Fitting a minibinder to a STAS/SEC14 domain-containing protein

How do you cover an oily patch when polar groups run through it and charges line its rim? Nonpolar side chains gain from being shielded from water, but a polar group buried alongside them needs a new partner. That is the problem posed by this mostly helical site on a STAS/SEC14 domain-containing protein from Hymenobacter. Every structure and binding outcome we discuss is a computational prediction, and none comes from an assay.

Here is the target: MICYIQECIRLHYDAEAQLLHYAWCGDLTSGKALRPALEVIAQLAPQLQIRQCLLDTRSLPPISIEDQFWILHSWLPRVCLPTIDCVAVIVGERDYNLMVIESILRAGRRFIRFDVQLFSDLDAAFDWVVNGHEEATGRLMAEWLNPTVVYKDVDELLAKALPL

And here is our starting minibinder, 78 residues long: VSEEDFDDDEEMDEFFEELERLLRAYASGRINAAQAIRELRELMREFEDVLQNEDLREFAESYLEGVEERLRERRRRR

Computed backbone of the complex, before any changes:
């Protein structure tokens, strides 16, 4: 199931894999949209059944120091759910943001009760989060690349994700 | 007296500004890992009052440890 958050995050949820996947696509705005968009994820994530996360940070602008501190102390505690087994983080070539991500992972270790691994590409990250099950990888990639439906917003996606 | 909250926020803002300037200089290669470690330690001493807040201290320490890790990785590749 695919939707967009404020035109700057592409979100993917799969109930069978219990996977939450999101990628920054914010070439539409400045970096000021980061905190509002992450706030939507912090409100959404506890309402879903999530065992694996995949975060694609490759397109992020340089993360301000104030946003780093907010992520560490306000955002992480709300998205580091006890049901999560692993999180894949896809990192880009921007060295400043890689250093930031590593620092947040180090400083946020008390909230991180799951395995975290950094990746340079999407295929490797998908394979890892589904524990190498090729059928799940193929299905998730196909849905991400060629979705049959894109939901209007997170509210519509959530309504479809919850059991009746 | 009535401006104490503003003074605390101003010192915290100054710390963040200086930390960001240092980290950008390191990430861009304007200073090396040894220089960054020295400057991080000096910054943390200068802002010791701000860093009585455990969250801010942990935040600053995570960067110091991160640069130390990168320096160790460079030495292993020699």
């Amino acid at each position: 199931m695919i939707c967009y958050i404020q035109e700057c995050i592409r979100l993917h949820y799969d109930a069978e894999a219990q996977l939450l996947h999101y990628a920054w696509c914010g070439d539409l705005t400045s970096g000021k949209a980061l905190r509002p968009a992450l706030e939507v994820i912090a409100q959404l994530a506890p309402q879903l059944q999530i065992r694996q996360c995949l975060l694609d940070t490759r397109s992020l602008p340089p993360i301000s120091i104030e946003d780093q501190f907010w992520i560490l102390h306000s955002w992480l505690p709300r998205v580091c759910l006890p049901t999560i087994d692993c999180v894949a983080v896809i990192v880009g070539e921007r060295d400043y943001n890689l250093m930031v991500i590593e620092s947040i992972l180090r400083a946020g270790r008390r909230f991180i009760r799951f395995d975290v691994q950094l990746f340079s590409d999407l295929d490797a990250a998908f394979d890892w989060v589904v524990n190498g099950h090729e059928e799940a990888t193929g299905r998730l990639m196909a849905e991400w690349l060629n979705p049959t439906v894109v939901y209007k917003d997170v509210d519509e996606l959530l309504a479809k994700a919850l059991p009746l | 007296v009535s401006e104490e909250d503003f003074d605390d926020d101003e010192e915290m803002d100054e710390f963040f500004e200086e930390l960001e300037r240092l980290l950008r200089a390191y990430a861009s290669g304007r200073i090396n890992a040894a220089q960054a470690i020295r400057e991080l330690r000096e910054l943390m001493r200068e802002f010791e009052d701000v860093l009585q807040n455990e969250d801010l201290r942990e935040f600053a320490e995570s960067y110091l440890e991160g640069v130390e890790e990168r320096l160790r990785e460079r030495r292993r590749r020699r």

The target offers nonpolar surface at I65, F69, Y96 and M99, polar groups at Q68, H73 and S103, and charges that include E102, R106, R109 and R110. The binder meets it with its first and third helices. At each step, a script makes several swaps in the incumbent, the best design so far. Swaps always refer to the binder.

Step 1. The thing to know about L23->F, F59->A, G66->T and R70->A is that together they weaken predicted binding. The binder shifts its pose. Its F59 lay against target I65, Q68 and F69, and alanine reaches only I65. Binder residue 23 leaves target Y96 and M99 for F69, while A70 loses the salt bridges to target D95 and E102. A hydrogen bond from binder T66 to target E66 apparently cannot compensate.

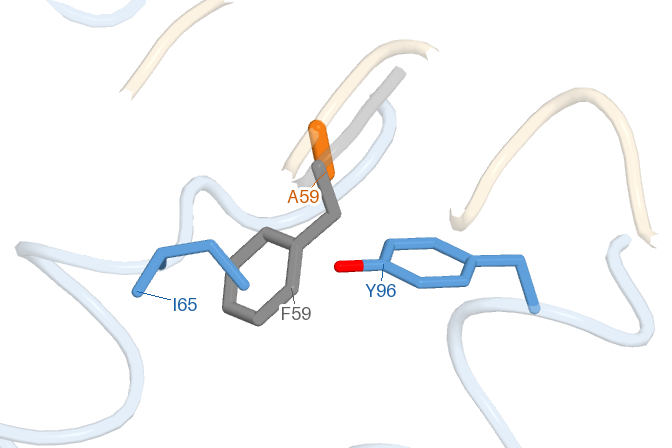
F59->A near target I65 and Y96, with the old binder laid onto the new pose; in close-ups, old side chains are gray, new ones orange and target residues blue. Only one of the repeated predictions is pictured each time, with dashes for its possible hydrogen bonds; only those that persist from model to model count as bonds in the text.

Step 2. The variant with L19->K, A27->S, S62->E and E69->L is predicted to perform far worse than the incumbent. It has no reliable pose, so we can only reason from the old contacts. Binder L19 touched target I65, and binder S62 hydrogen-bonded to target S103. Putting charges in those close quarters may be costly. We keep the starting design.

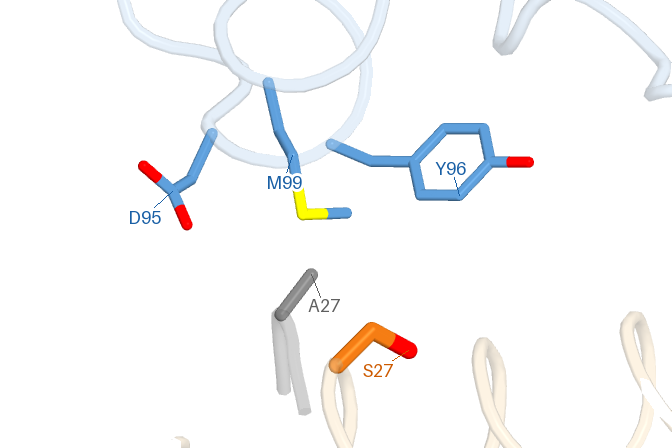
A27->S near target D95, Y96 and M99, with the variant laid onto the earlier design's pose.

Step 3. Set L23->Q, S62->G, G66->Y and E69->D against the incumbent, and the predicted advantage goes to the variant. Like the leucine, binder Q23 touches target M99, but its amide also hydrogen-bonds to target Q68 and Y96. Where glycine offered almost nothing, binder Y66 spreads across target M99, E102, S103 and R106, hydrogen-bonding to E102. Binder D69 gains a salt bridge with target R106. These gains seem to outweigh the hydrogen bonds lost by binder residues 62 and 63. We cannot divide the credit, and all four swaps carry forward.

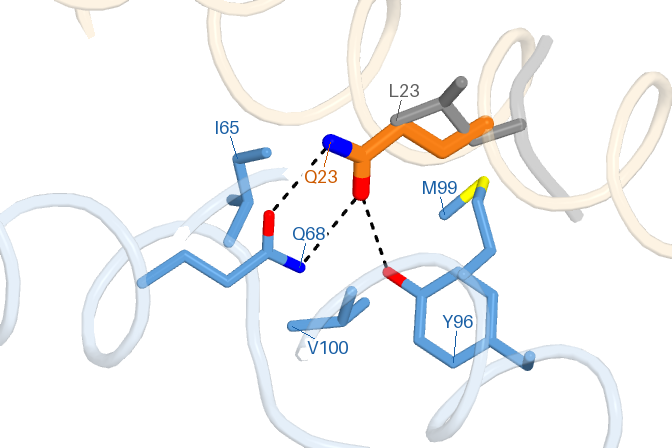
L23->Q with target I65, Q68, Y96, M99 and V100.

Step 4. With F59->L, Y66->F, D69->E and R70->K, the binder is expected to bind about as tightly. Binder L59 still covers target I65 and F69, and K70 preserves a salt bridge to target E102. Binder F66 gives up the hydrogen bond but stays on target M99, E102 and R106, suggesting that the ring matters more than the hydroxyl. Binder E69 loses its bridge to target R106. The incumbent stays.

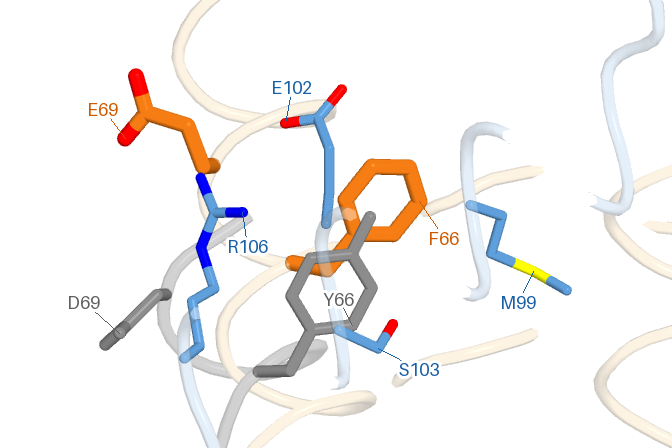
Y66->F and D69->E with target M99, E102, S103 and R106.

Step 5. Taken together, Q23->M, R24->H, E58->K and F59->H weaken the predicted interaction. Binder M23 touches target Y96 and M99 but cannot reproduce glutamine's hydrogen bonds. Binder K58 loses the salt bridge to target R110, and the more polar H59 hydrogen-bonds to target Q68 while leaving I65. Any of these losses could contribute, and we discard the set.

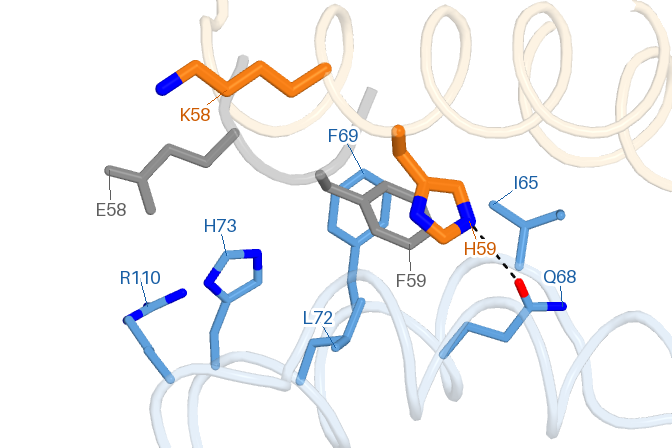
F59->H and E58->K with target I65, Q68, F69, L72, H73 and R110.

Step 6. The variant carrying L22->V, N32->T, E58->I and Y63->I is predicted to outperform the incumbent. Binder I58 trades a salt bridge for nonpolar contact with target A107, and binder D55 takes over the pairing with target R110. Binder I63 only grazes target M99 and S103, where tyrosine sat, while binder E20 gains a hydrogen bond to the backbone of target I65. Perhaps the smaller side chain lets the helices settle. Binder V22 and T32 make no lasting target contact, but all four swaps enter the new incumbent.

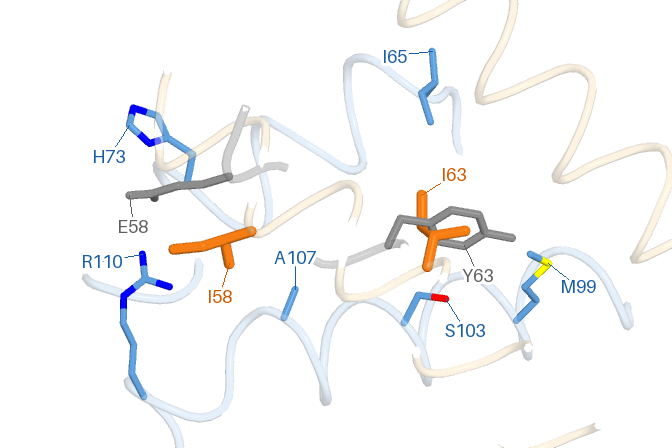
Y63->I and E58->I with target I65, H73, M99, S103, A107 and R110.

Step 7. Compare D55->F, L56->E, I58->K and E65->A with the incumbent, and the prediction favors the incumbent by a wide margin. Binder F55 reaches target F111 but loses aspartate's hydrogen bond to target H73 and bridge to R110. Binder A65 loses the bridge to target R109. Meanwhile, binder E56 and K58 put charges against nonpolar target F69 and A107, plausibly an expensive arrangement.

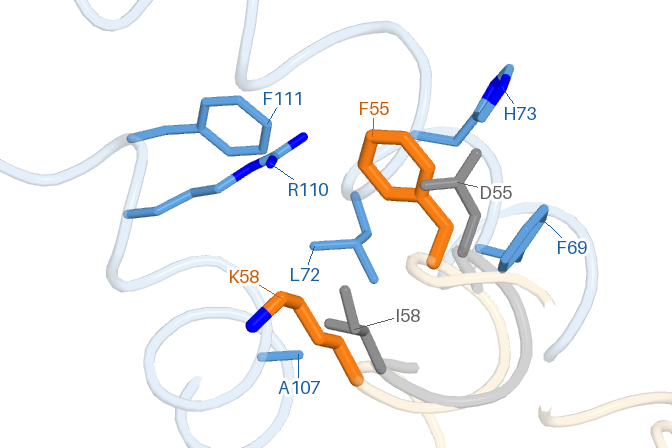
D55->F and I58->K with target F69, L72, H73, A107, R110 and F111.

Step 8. With E20->M, R24->I, F59->I and D69->S, we expect much weaker binding, and keep the incumbent. The variant cannot be placed with confidence. Methionine cannot replace binder E20's hydrogen bond to the target backbone, and serine lacks binder D69's charge for target R106. Isoleucine, branched close to its backbone, may also fit poorly where binder F59 spanned target I65, Q68, F69 and L72.

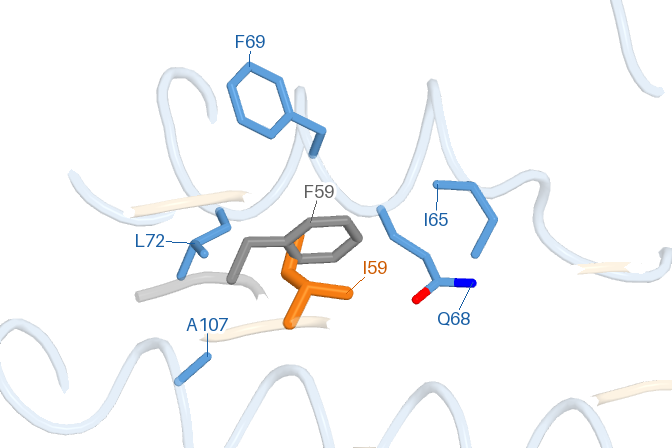
F59->I with target I65, Q68, F69, L72 and A107.

Step 9. What F16->I, A27->N, D55->E and I63->V do together is sharply weaken predicted binding. Binder F16 covered target I65, E66 and F69, whereas isoleucine holds only I65. Binder E55 keeps its charge yet loses the bridge to target R110, and binder E20's hydrogen bond disappears. Binder N27 adds a hydrogen bond to the backbone of target Y96, apparently too little to rescue the set.

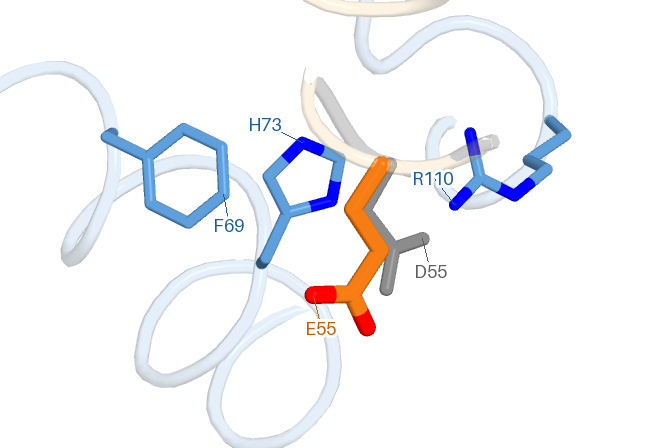
D55->E with target F69, H73 and R110.

Step 10. The R24->I, E39->Q, D55->M and L56->V variant is predicted to perform on par with the incumbent, which stays. Binder M55 exchanges polar bonds for a nonpolar footprint on target F69, L72, H73 and F111, while binder E54 picks up target R110. That looks like an even trade. Binder V56 still touches target F69, although I24 only brushes target Y96.

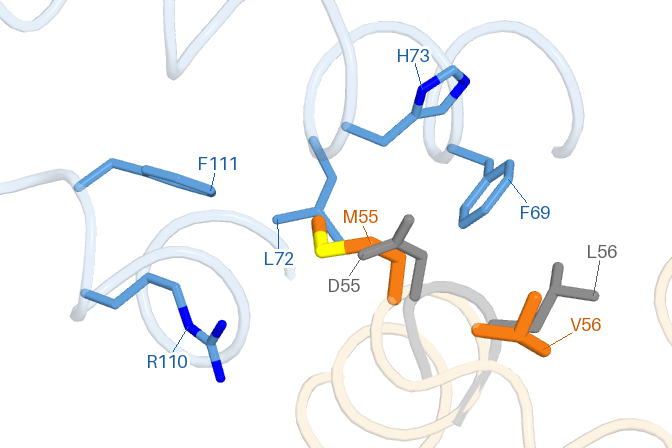
D55->M and L56->V with target F69, L72, H73, R110 and F111.

Step 11. Put V1->M, R24->I, D55->W and L56->V against the incumbent, and the prediction is roughly a tie. Binder W55 covers the same target residues as methionine did, and binder E54 again pairs with target R110. So there is room for a large ring, which suggests that step 7 suffered more from its other swaps than from F55. Nothing carries forward.

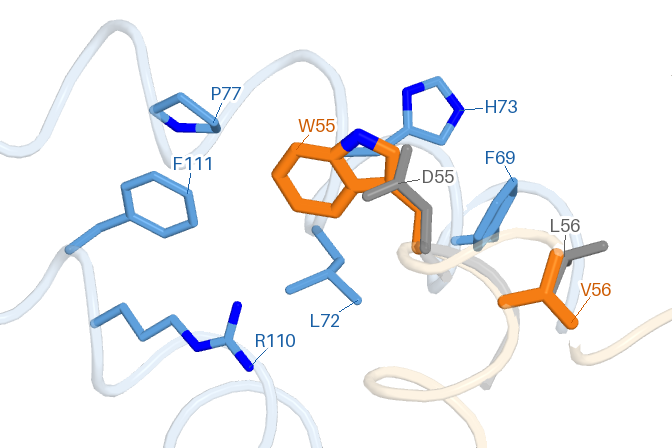
D55->W and L56->V with target F69, L72, H73, P77, R110 and F111.

Step 12. With D8->L, L19->V, R24->I and E42->D, predicted binding is about as tight as before, and the incumbent holds. Binder V19 retains target I65, and I24 retains target Y96, so neither leucine's length nor arginine's charge seems essential. Binder residues 8 and 42 have no sustained contact with the target.

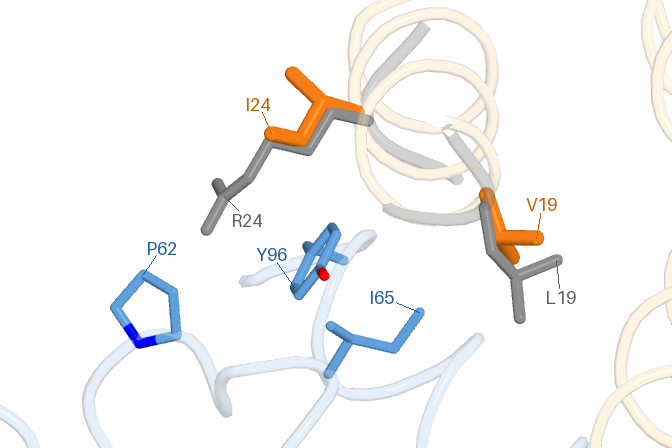
R24->I and L19->V with target P62, I65 and Y96.

Step 13. The combined effect of L56->E, F59->P, I63->V and Y66->R is a much weaker predicted interaction. No dependable pose emerges. Proline may disrupt the binder's third helix just where F59 met target I65 and F69. Binder E56 again brings charge to a nonpolar contact, and R66 replaces a ring beside target R106 with a like charge.

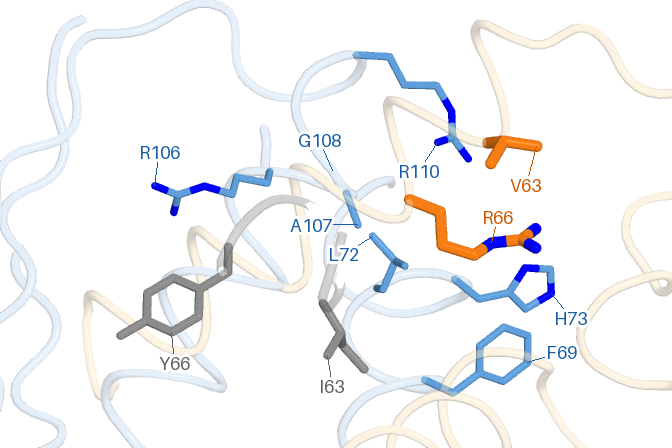
Y66->R and I63->V with target F69, L72, H73, R106, A107, G108 and R110, the variant laid onto the earlier design's pose.

Step 14. The variant with E17->R, Q23->A, R24->V and D69->E is predicted to fall far short of the incumbent. Binder A23 keeps target M99 but loses the hydrogen bonds to target Q68 and Y96. Binder V24 still meets target Y96, while E69 loses the bridge to target R106. That last loss was tolerated in step 4, so suspicion falls more on the missing glutamine.

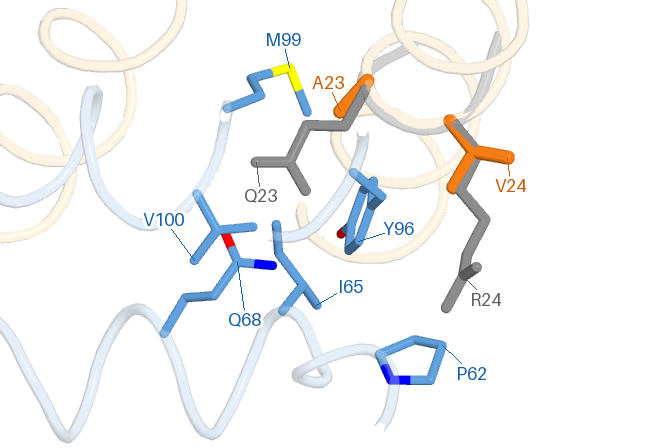
Q23->A and R24->V with target P62, I65, Q68, Y96, M99 and V100.

Step 15. Weigh Q23->I, R24->W, F59->V and Y66->V against the incumbent, and the incumbent has a large predicted advantage. Binder I23 adds target I65 but forfeits the hydrogen bonds, and V59 retains only target F69. Binder W24 reaches target P62, and V66 keeps tyrosine's neighbors. Simply touching the target, we infer, does not replace polar pairing or broad coverage.

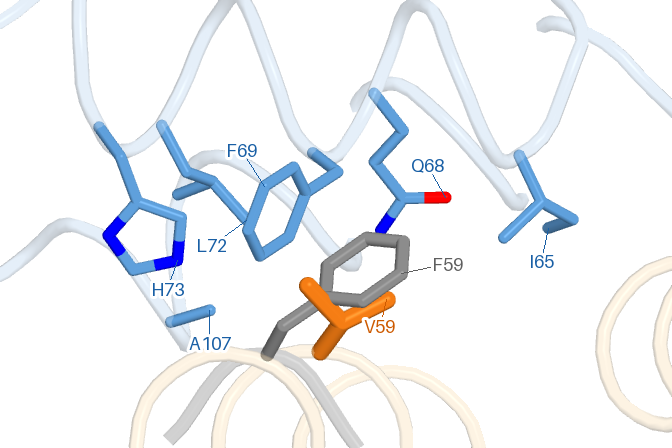
F59->V with target I65, Q68, F69, L72, H73 and A107.

Step 16. With Q23->L, R24->I, L56->V and R74->A, the binder is expected to bind far less tightly. Binder L23 touches only target M99, abandoning Q68 and Y96. The swaps at 24 and 56 were tolerated together earlier, and binder residue 74 has no persistent target contact. This points strongly to glutamine's hydrogen bonds, though an indirect effect of R74->A remains possible.

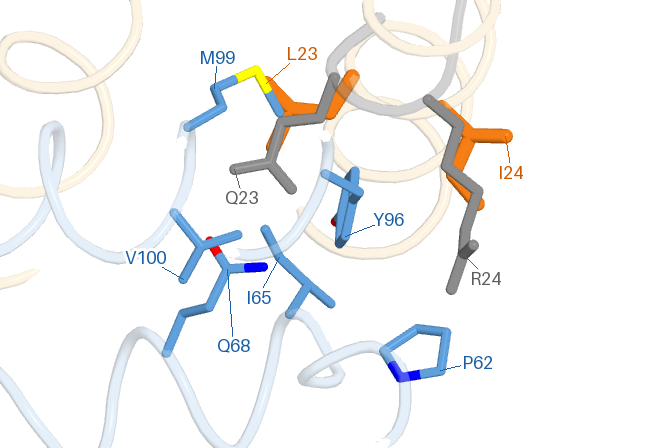
Q23->L and R24->I with target P62, I65, Q68, Y96, M99 and V100.

Step 17. The thing to know about R24->S, I58->L, E65->K and D69->E is that they greatly weaken predicted binding. Binder K65 loses the bridge to target R109 and brings positive charge toward target R106, a likely penalty even though binder E69 still pairs with R106. Binder S24 and L58 also loosen their hold on target Y96 and A107, respectively.

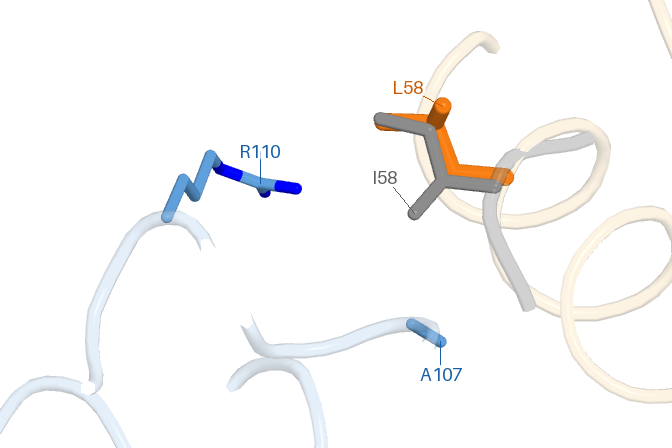
I58->L with target A107 and R110.

Our best design is therefore the one from step 6, which also carries the swaps of step 3. It is predicted to bind better than the start, with a confidently modelled interface.

Here is its sequence: VSEEDFDDDEEMDEFFEELERVQRAYASGRITAAQAIRELRELMREFEDVLQNEDLRIFAEGILEYVEDRLRERRRRR

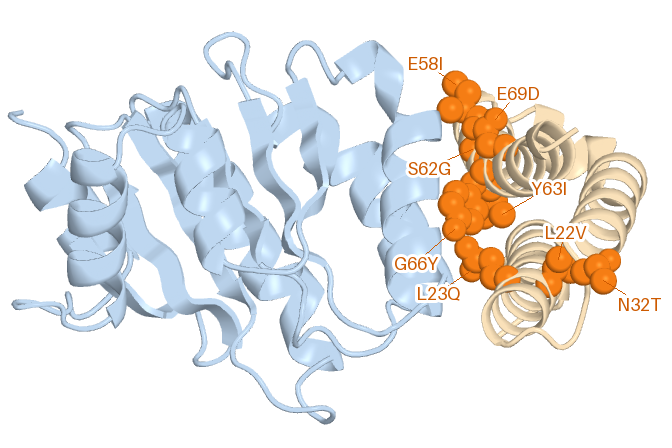
The final complex, with the target pale blue, the binder pale orange and side chains that differ from the start as orange spheres.

So what does this target want? The predictions favor nonpolar cover for target I65 and F69, supplied by binder F16, L19, L56 and F59. Valine is tolerated at 19 and 56, as is leucine at 59. Beside this core they favor glutamine at binder 23, hydrogen-bonded to target Q68 and Y96, and E20 reaching the target backbone. Along the binder's third helix, they favor isoleucine at 58 against target A107, a ring at 66 across target M99 and R106, and acids at 65 and 69 facing target R109 and R106. Binder 55 can use aspartate's polar bonds or the bulk of methionine or tryptophan.

Remembering that every swap came with others, the predictions argue against nonpolar replacements at binder 23, charges at 19 or 56, lysine at 58 or 65, and small, polar, beta-branched or helix-breaking residues at 59.